Student: What is the target, and where does the binder sit on it?

Tutor: It is a self-protective colicin-like immunity protein from an unclassified Butyrivibrio. The binder, an antibody Fv, is modelled against a site made of helices and loops that mixes aromatic, polar and charged side chains. The structures and binding effects are all computed estimates, which only experiments could confirm.

Student: Here are the starting sequences.

Target: MEKVLGLFKELLQFFKNYGDSRITPQYKSLQGAIEYLESDALEEDKVDCIEACYRSLYPPREGLSEFYVFNKDADRMNEINSELERIKGELGRAVAAVLDQ

Binder: VH: EVQLQESGPSLVKPSQTLSLTCSVTGDPSAIGQLSWIRKFPGNKLEYMGYIQLLGDTYYHPSLKSRISITRDTSKNQYYLQLNSVTTEDTATYYCASEQGYVWGAGTTVTVSS VL: DIVLTQSPATLSVTPGDSVSLSCRASQSIYAGLHWYQQKSHESPRLLIKYASVLESGIPSRFSGSGSGTDFTLSINSVETEDFGMYFCQQFKSYPYTFGGGTKLEIK

Backbone model:
Amino acid sequence: MEKVLGLFKELLQFFKNYGDSRITPQYKSLQGAIEYLESDALEEDKVDCIEACYRSLYPPREGLSEFYVFNKDADRMNEINSELERIKGELGRAVAAVLDQ
Amino acid sequence: EVQLQESGPSLVKPSQTLSLTCSVTGDPSAIGQLSWIRKFPGNKLEYMGYIQLLGDTYYHPSLKSRISITRDTSKNQYYLQLNSVTTEDTATYYCASEQGYVWGAGTTVTVSS
Amino acid sequence: DIVLTQSPATLSVTPGDSVSLSCRASQSIYAGLHWYQQKSHESPRLLIKYASVLESGIPSRFSGSGSGTDFTLSINSVETEDFGMYFCQQFKSYPYTFGGGTKLEIK
Repeated sequence: MEKVLGLFKELLQFFKNYGDSRITPQYKSLQGAIEYLESDALEEDKVDCIEACYRSLYPPREGLSEFYVFNKDADRMNEINSELERIKGELGRAVAAVLDQ
Repeated sequence: EVQLQESGPSLVKPSQTLSLTCSVTGDPSAIGQLSWIRKFPGNKLEYMGYIQLLGDTYYHPSLKSRISITRDTSKNQYYLQLNSVTTEDTATYYCASEQGYVWGAGTTVTVSS
Repeated sequence: DIVLTQSPATLSVTPGDSVSLSCRASQSIYAGLHWYQQKSHESPRLLIKYASVLESGIPSRFSGSGSGTDFTLSINSVETEDFGMYFCQQFKSYPYTFGGGTKLEIK
């Protein structure tokens, strides 16, 4: 639970630094989920919130499956997108662990 | 670091079901979405579909009626099932990580009577 | 579906030559393109990601350029290990698609 919240916050910060209109729905979903997870809601409802938010990050089209950060400097572009891939990988693992409970 | 390895039969008869396994070793979280891709004789590549971390699947429209991609997270294995095969399904089948960063070695399947 | 057209279909060269391979998309895919190399009896290997970013471990003689609809893979001073097939693949829109490939062969 807490690990997923931290990774949602990392991803939100990444979008603040590098995001654009392509991921506005994902940005809003992260904001809402973070607020809900920090509330006094029931643990069962928080788990449902995590699942719903994660699915919204990976819609059938657009979202994190297709998002990358463009930079004219190839080394810089690789650095930025490598950080995104790290966050995505850790988030997927953390979400899977929560939902497998 | 992650590695992918396909396994399954090399020969399947027409009208049968092709079943393949992709085994993951190393860090499975590095996979992301798991895709199945095939290469036909003549070097044409086709992206068959993928399975997302939570189990949702997305299939190429031409395969949607015959394909199934599944997984067993406890075994770090992913499966491809292709029903009602014909000789046109003869290909080398690959599993690959999200965005194609890691590919399996591939397994060649011949569909013949 | 987004169609990727690769040209030439075959490129015959002598080691030491410099070459360029073309991939053209049927609509704009921005920088949403990867380049792969596939040698005989091997799996594809990612060379270039996001049209221009060299993958870790790939020799610096490989480079990629382009955006929108026209993309180029360049090999400066081809080595004998570079012969094989080269594919472009778009990831802008599902279904993701591949080009038909360019065969790089020894002259």

Numbering runs sequentially along each chain, without an antibody scheme, and binder residues are marked VH or VL. Each candidate is built from and compared with the template, the best design so far. What happens with VH D56Y?

Tutor: VH D56, in CDR-H2, forms a salt bridge with target R55. With tyrosine there, computed binding goes down. No reliable pose emerges, but losing the negative charge that paired with the arginine is a likely cause.

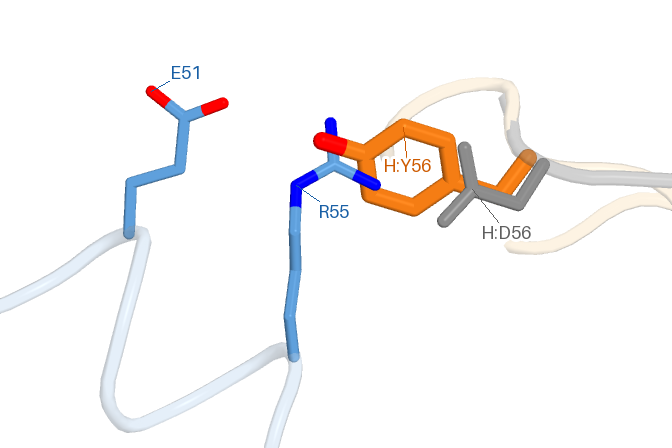
VH D56Y is overlaid on the template's pose near target E51 and R55, with the old side chain gray, the new one orange and target residues blue. The close-ups each come from a single predicted structure, whose polar contacts are dashed; the discussion ignores those that don't recur across predictions.

Student: What about VH L54M, in the same loop?

Tutor: VH L54 rests against target Y54, R55 and L99. Computed binding goes down, and the methionine's contacts are uncertain. It is also hydrophobic, but its flexible, unbranched chain may fit this patch less well than leucine.

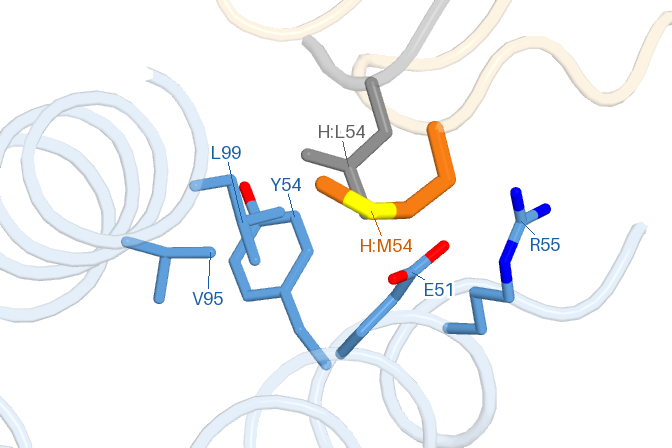
VH L54M is shown with target E51, Y54, R55, V95 and L99.

Student: How does VL V53D fare?

Tutor: This CDR-L2 valine lies against target M77 and N78. The replacement sends computed binding down. Without a dependable structure, I can only infer that a charge is costly beside the nonpolar methionine, where it would have to shed water.

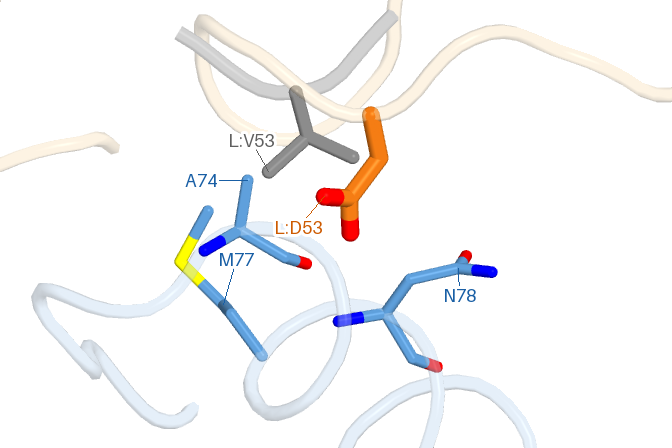
VL V53D appears beside target A74, M77 and N78.

Student: And the CDR-L1 pair VL Y30I + VL G32I?

Tutor: Both original residues only graze target Y68. Computed binding goes down for the pair, and the pose is unresolved. Branched side chains might crowd or reshape the loop, but this candidate cannot tell us which replacement is responsible.

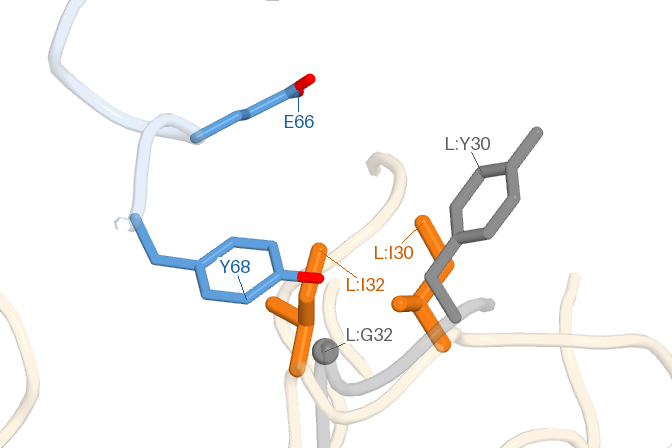
VL Y30I + VL G32I is drawn with target E66 and Y68.

Student: What does a framework replacement, VL K49T, do?

Tutor: VL K49 sits just before CDR-L2 and makes marginal contact with target N78. Computed binding goes down here too. The new arrangement is uncertain, and so faint an original contact does not explain the loss.

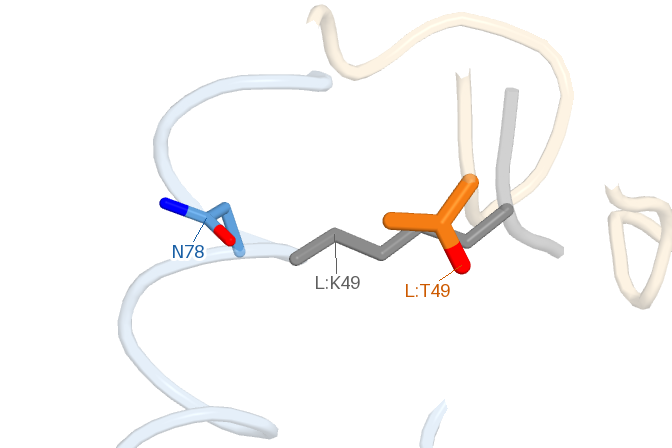
VL K49T is shown near target N78.

Student: Suppose the replacement is VL G32P.

Tutor: That glycine lightly brushes target Y68, and with proline computed binding goes down. There is no trustworthy pose to inspect. Proline restricts the backbone and removes its amide hydrogen, either of which could disturb how CDR-L1 meets the tyrosine.

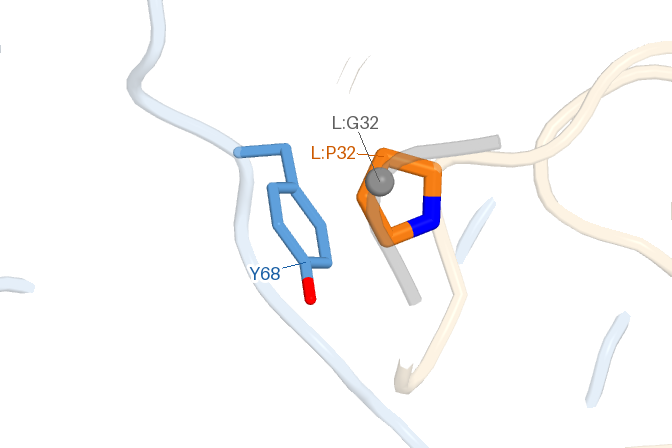
VL G32P appears next to target Y68.

Student: What about VL K49H?

Tutor: Histidine takes the place of the lysine at the edge of target N78, and computed binding goes down, with no settled pose. Both histidine and threonine give up lysine's reach and dependable positive charge. Those properties may matter, although the contacts do not show why.

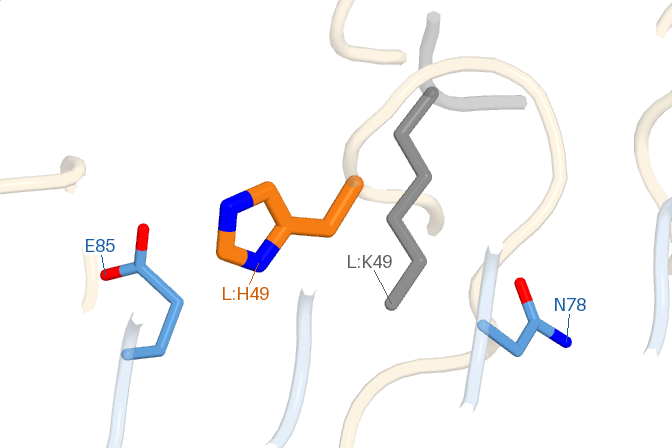
VL K49H is drawn with target N78 and E85.

Student: How does VH L54Y compare with the template?

Tutor: It replaces the leucine that meets target Y54, R55 and L99. Computed binding goes down, and the ring cannot be placed with confidence. Taken with the methionine result, this suggests that the patch prefers leucine's compact, branched shape to a longer side chain.

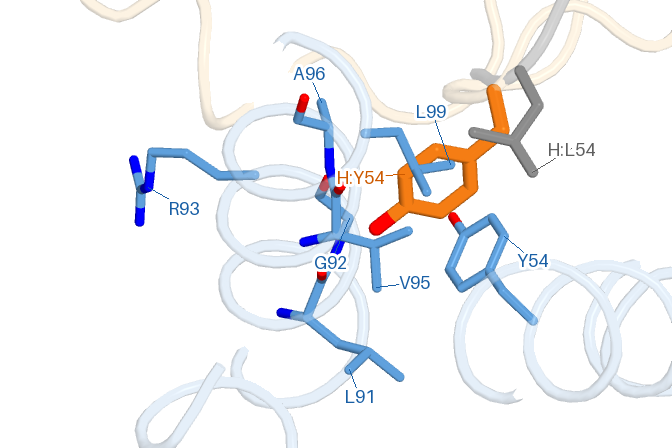
VH L54Y is overlaid on the template's pose among target Y54, L91, G92, V95 and L99.

Student: And VL V53M?

Tutor: The valine contacts target M77 and N78, and exchanging it for methionine takes computed binding down. The new contacts are unclear. Since a nonpolar replacement loses as well, charge alone cannot account for this position; valine's small, branched shape may be what fits.

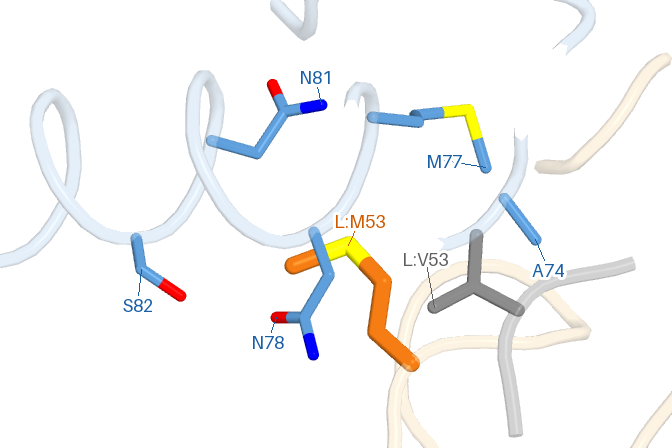
VL V53M is shown with target A74, M77, N78, N81 and S82.

Student: What comes of VH Q52N + VH E98Y?

Tutor: VH Q52, in CDR-H2, leans on target Y58. VH E98, in CDR-H3, forms a salt bridge with target K88 but also lies near the like-charged target E85. Computed binding goes down, leaving no clear pose. The shorter amide or the missing salt bridge could be responsible, and the two cannot be separated here.

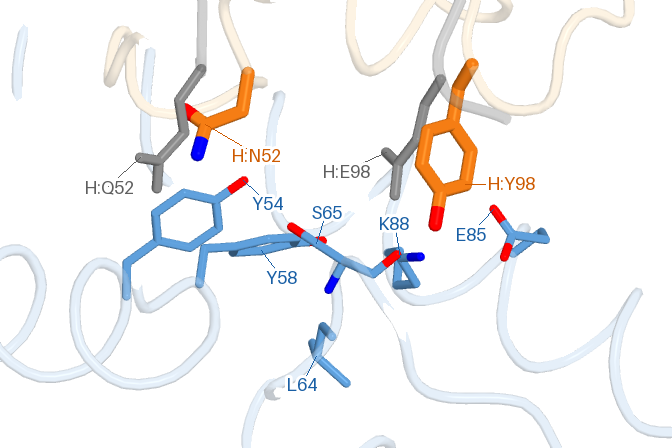
VH Q52N + VH E98Y is overlaid on the template's pose near target Y58, S65, E85 and K88.

Student: What if the pair is VH E98I + VL V53Q?

Tutor: These replace the glutamate near target K88 and E85 and the valine against target M77 and N78. Again computed binding goes down, and the geometry is uncertain. Any relief from charge repulsion may be outweighed by losing the salt bridge, the valine's fit, or both.

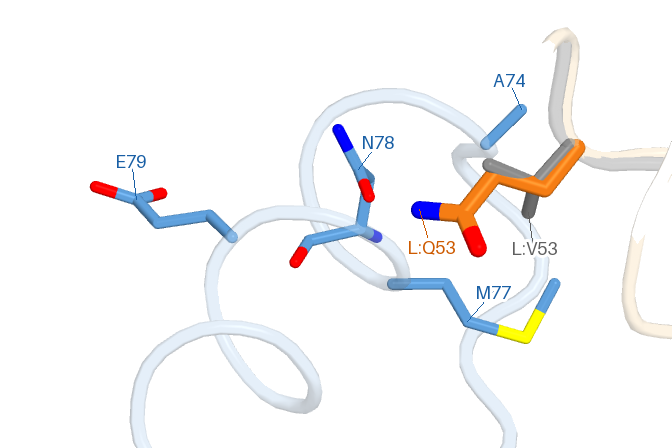
VL V53Q is overlaid on the template's pose beside target A74, M77, N78 and E79.

Student: How does VH Y50Q turn out?

Tutor: VH Y50, in CDR-H2, only just reaches target P60. With glutamine, computed binding goes down and the pose is unreliable. That light contact explains little, though the ring might support neighbouring binder residues.

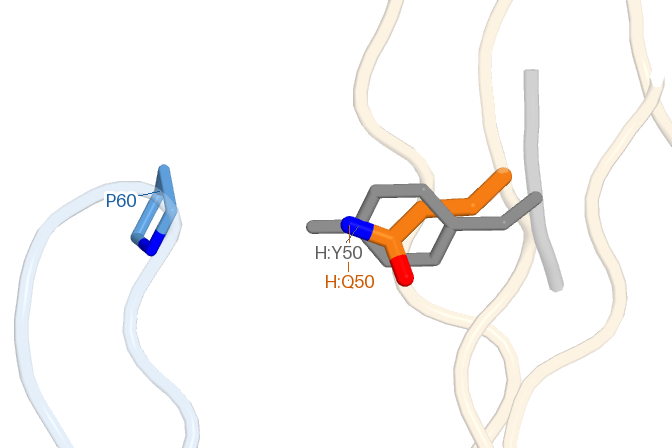
VH Y50Q is drawn near target P60.

Student: And VH D27W, in CDR-H1?

Tutor: In this template, the aspartate has only a glancing contact with target R93. Tryptophan brings computed binding down. Its position is unresolved, but it adds bulk and removes a negative charge near an arginine, and either could be unfavorable.

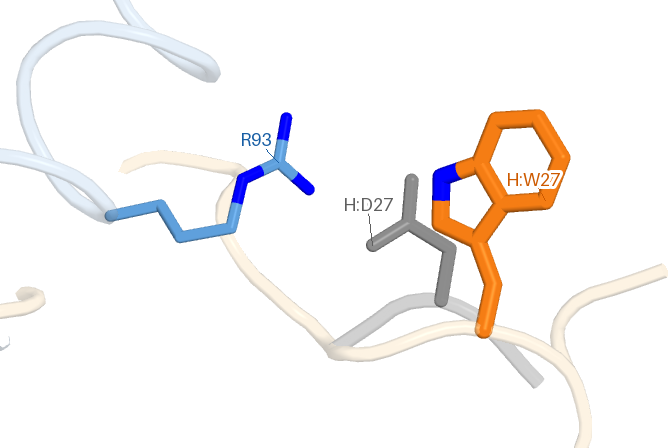
VH D27W is overlaid on the template's pose by target R93.

Student: What happens with VH Y58D?

Tutor: This CDR-H2 tyrosine sits against target P60. Computed binding goes down, with no dependable picture of the new contacts. Aromatic rings often pack well against proline, and a small, charged aspartate probably cannot supply that surface.

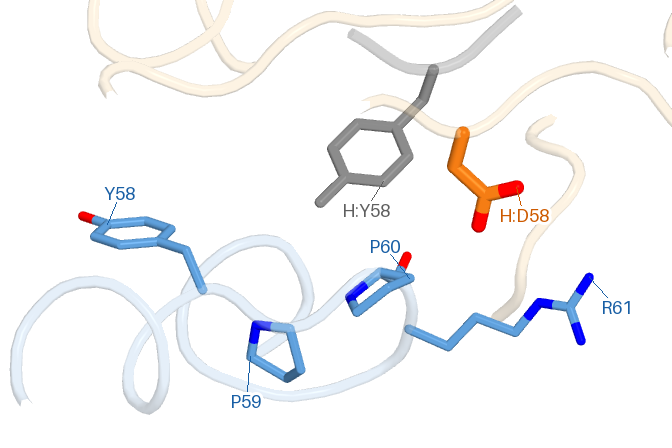
VH Y58D appears with target Y58, P59, P60 and R61.

Student: What about VL S52M?

Tutor: VL S52, in CDR-L2, skims target A74 and M77. Computed binding goes up, so this candidate becomes the template. The methionine packs against target K72, A74 and M77. Its longer, nonpolar chain probably covers surface that serine could hardly reach.

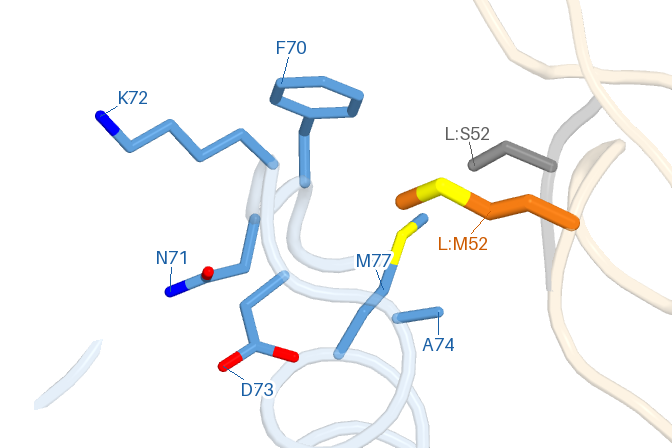
VL S52M is shown along target F70, N71, K72, D73, A74 and M77.

Student: How does VH G32L fare on that template?

Tutor: VH G32, in CDR-H1, has no consistent contact with the target. With leucine, computed binding goes up by a large margin, and the replacement joins VL S52M in the template.

The leucine lies against target K88 and G92. It likely fills open space beside the helix, where lysine offers a hydrocarbon stem and glycine leaves the backbone accessible. Elsewhere, VH Y58 gains a hydrogen bond to the backbone of target Y58 as VH Q52 loses one, and VH Y58 also meets target P59. VH E98 is no longer close to target E85. These shifts may contribute too.

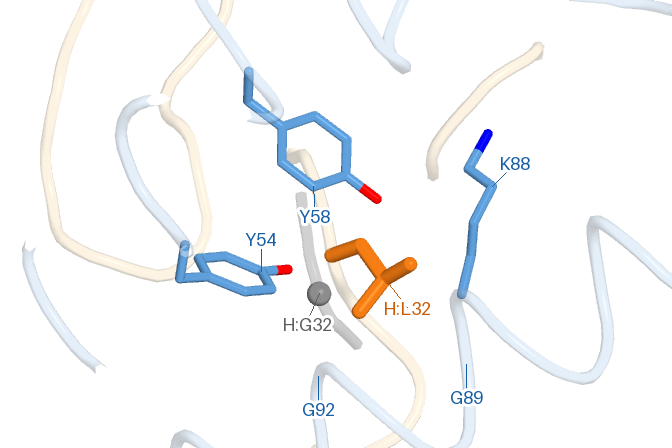
VH G32L is drawn with target Y54, Y58, K88, G89 and G92.

Student: What does VH Q52L + VL M52I do?

Tutor: At this point VH Q52 touches target Y58 and hydrogen-bonds to target S65, while VL M52 covers target K72, A74 and M77. Computed binding goes up, and both replacements enter the template.

VH L52 keeps the contact with target Y58 without the hydrogen bond. VL I52 keeps target A74 and M77 but lets go of K72, and VH Y58 no longer rests on target P59. These lost contacts do not explain a gain. Leucine may be easier to bury than glutamine, or isoleucine easier to hold still than methionine, but neither replacement can be credited alone.

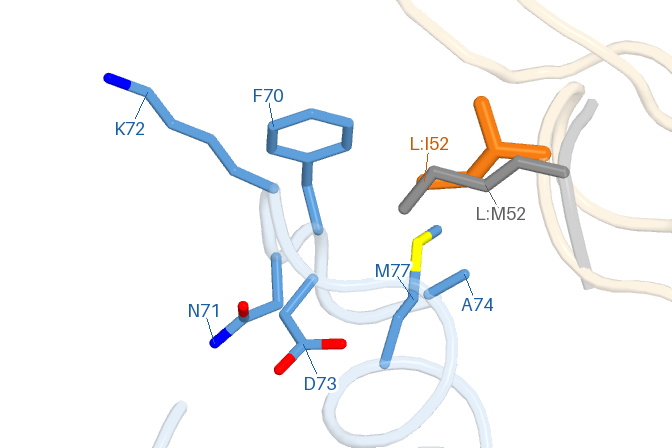
VL M52I is shown along target F70, N71, K72, D73, A74 and M77.

Student: And VH D56Y in this template?

Tutor: Here VH D56 both packs against target R55 and forms a salt bridge with it. Computed binding goes down sharply, so the aspartate stays. The tyrosine merely brushes target Y58. Also lost are the backbone hydrogen bond between VH L54 and target R55, and the salt bridge that VH D27 makes with target R93 in the template. The aspartate's charge pairing therefore seems to help position more than its own loop.

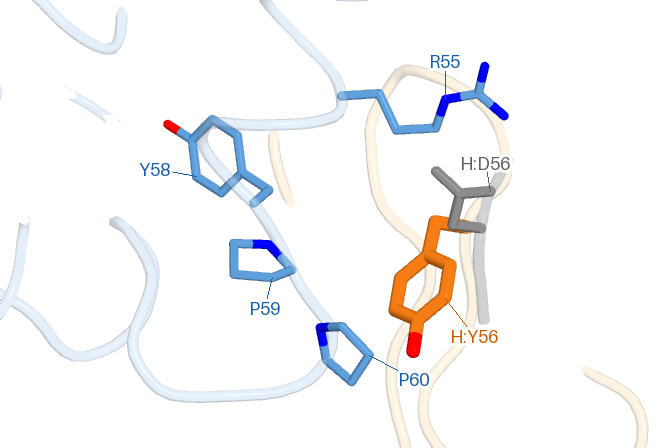
VH D56Y appears with target R55, Y58, P59 and P60.

Student: Which design is best overall?

Tutor: The one carrying VH G32L + VH Q52L + VL S52I. Relative to the start, its computed binding goes up greatly, and its interface is predicted with confidence.

Its sequence is: VH: EVQLQESGPSLVKPSQTLSLTCSVTGDPSAILQLSWIRKFPGNKLEYMGYILLLGDTYYHPSLKSRISITRDTSKNQYYLQLNSVTTEDTATYYCASEQGYVWGAGTTVTVSS VL: DIVLTQSPATLSVTPGDSVSLSCRASQSIYAGLHWYQQKSHESPRLLIKYAIVLESGIPSRFSGSGSGTDFTLSINSVETEDFGMYFCQQFKSYPYTFGGGTKLEIK

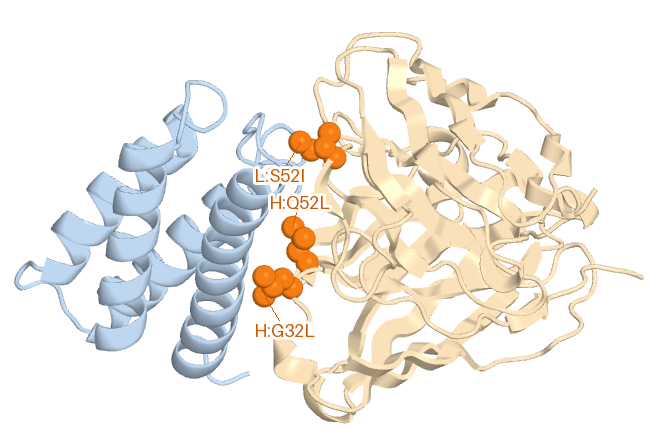
The whole final complex shows the target in pale blue and the binder in pale orange, with side chains that differ from the start as orange spheres.

Student: So what does this target want from a binder?

Tutor: The predictions favor nonpolar side chains that fit closely against its surface. The clearest case is VH L32, which rests on target K88 in the final design. VH L52 on target Y58 and VL I52 on target A74 and M77 are supported as a pair. The predictions also favor keeping leucine at VH 54 against target Y54, R55 and L99, valine at VL 53 by target M77, and tyrosine at VH 58 on target P60.

Acidic residues suit the target's arginines: VH D56 at target R55 above all, and VH D27 at target R93. Target Y68 is held by backbone hydrogen bonds with VL A31 and VL G32 and by the rings of VL Y50 and VL F91. VH S29, VH Q33 and VL Y96 hydrogen-bond to target R93, S65 and E66 respectively, though no candidate tests those bonds. The role of VH E98 remains open, since it ends up near target E85 again, without its salt bridge, and is never replaced alone.

The predictions disfavor aromatic replacements for VH D27 and VH D56, aspartate at VL 53 or VH 58, longer side chains at VH 54 or VL 53, and proline at VL 32. They also favor leaving VL K49 and VH Y50 in place, so a light contact does not by itself mean that a position is free to change.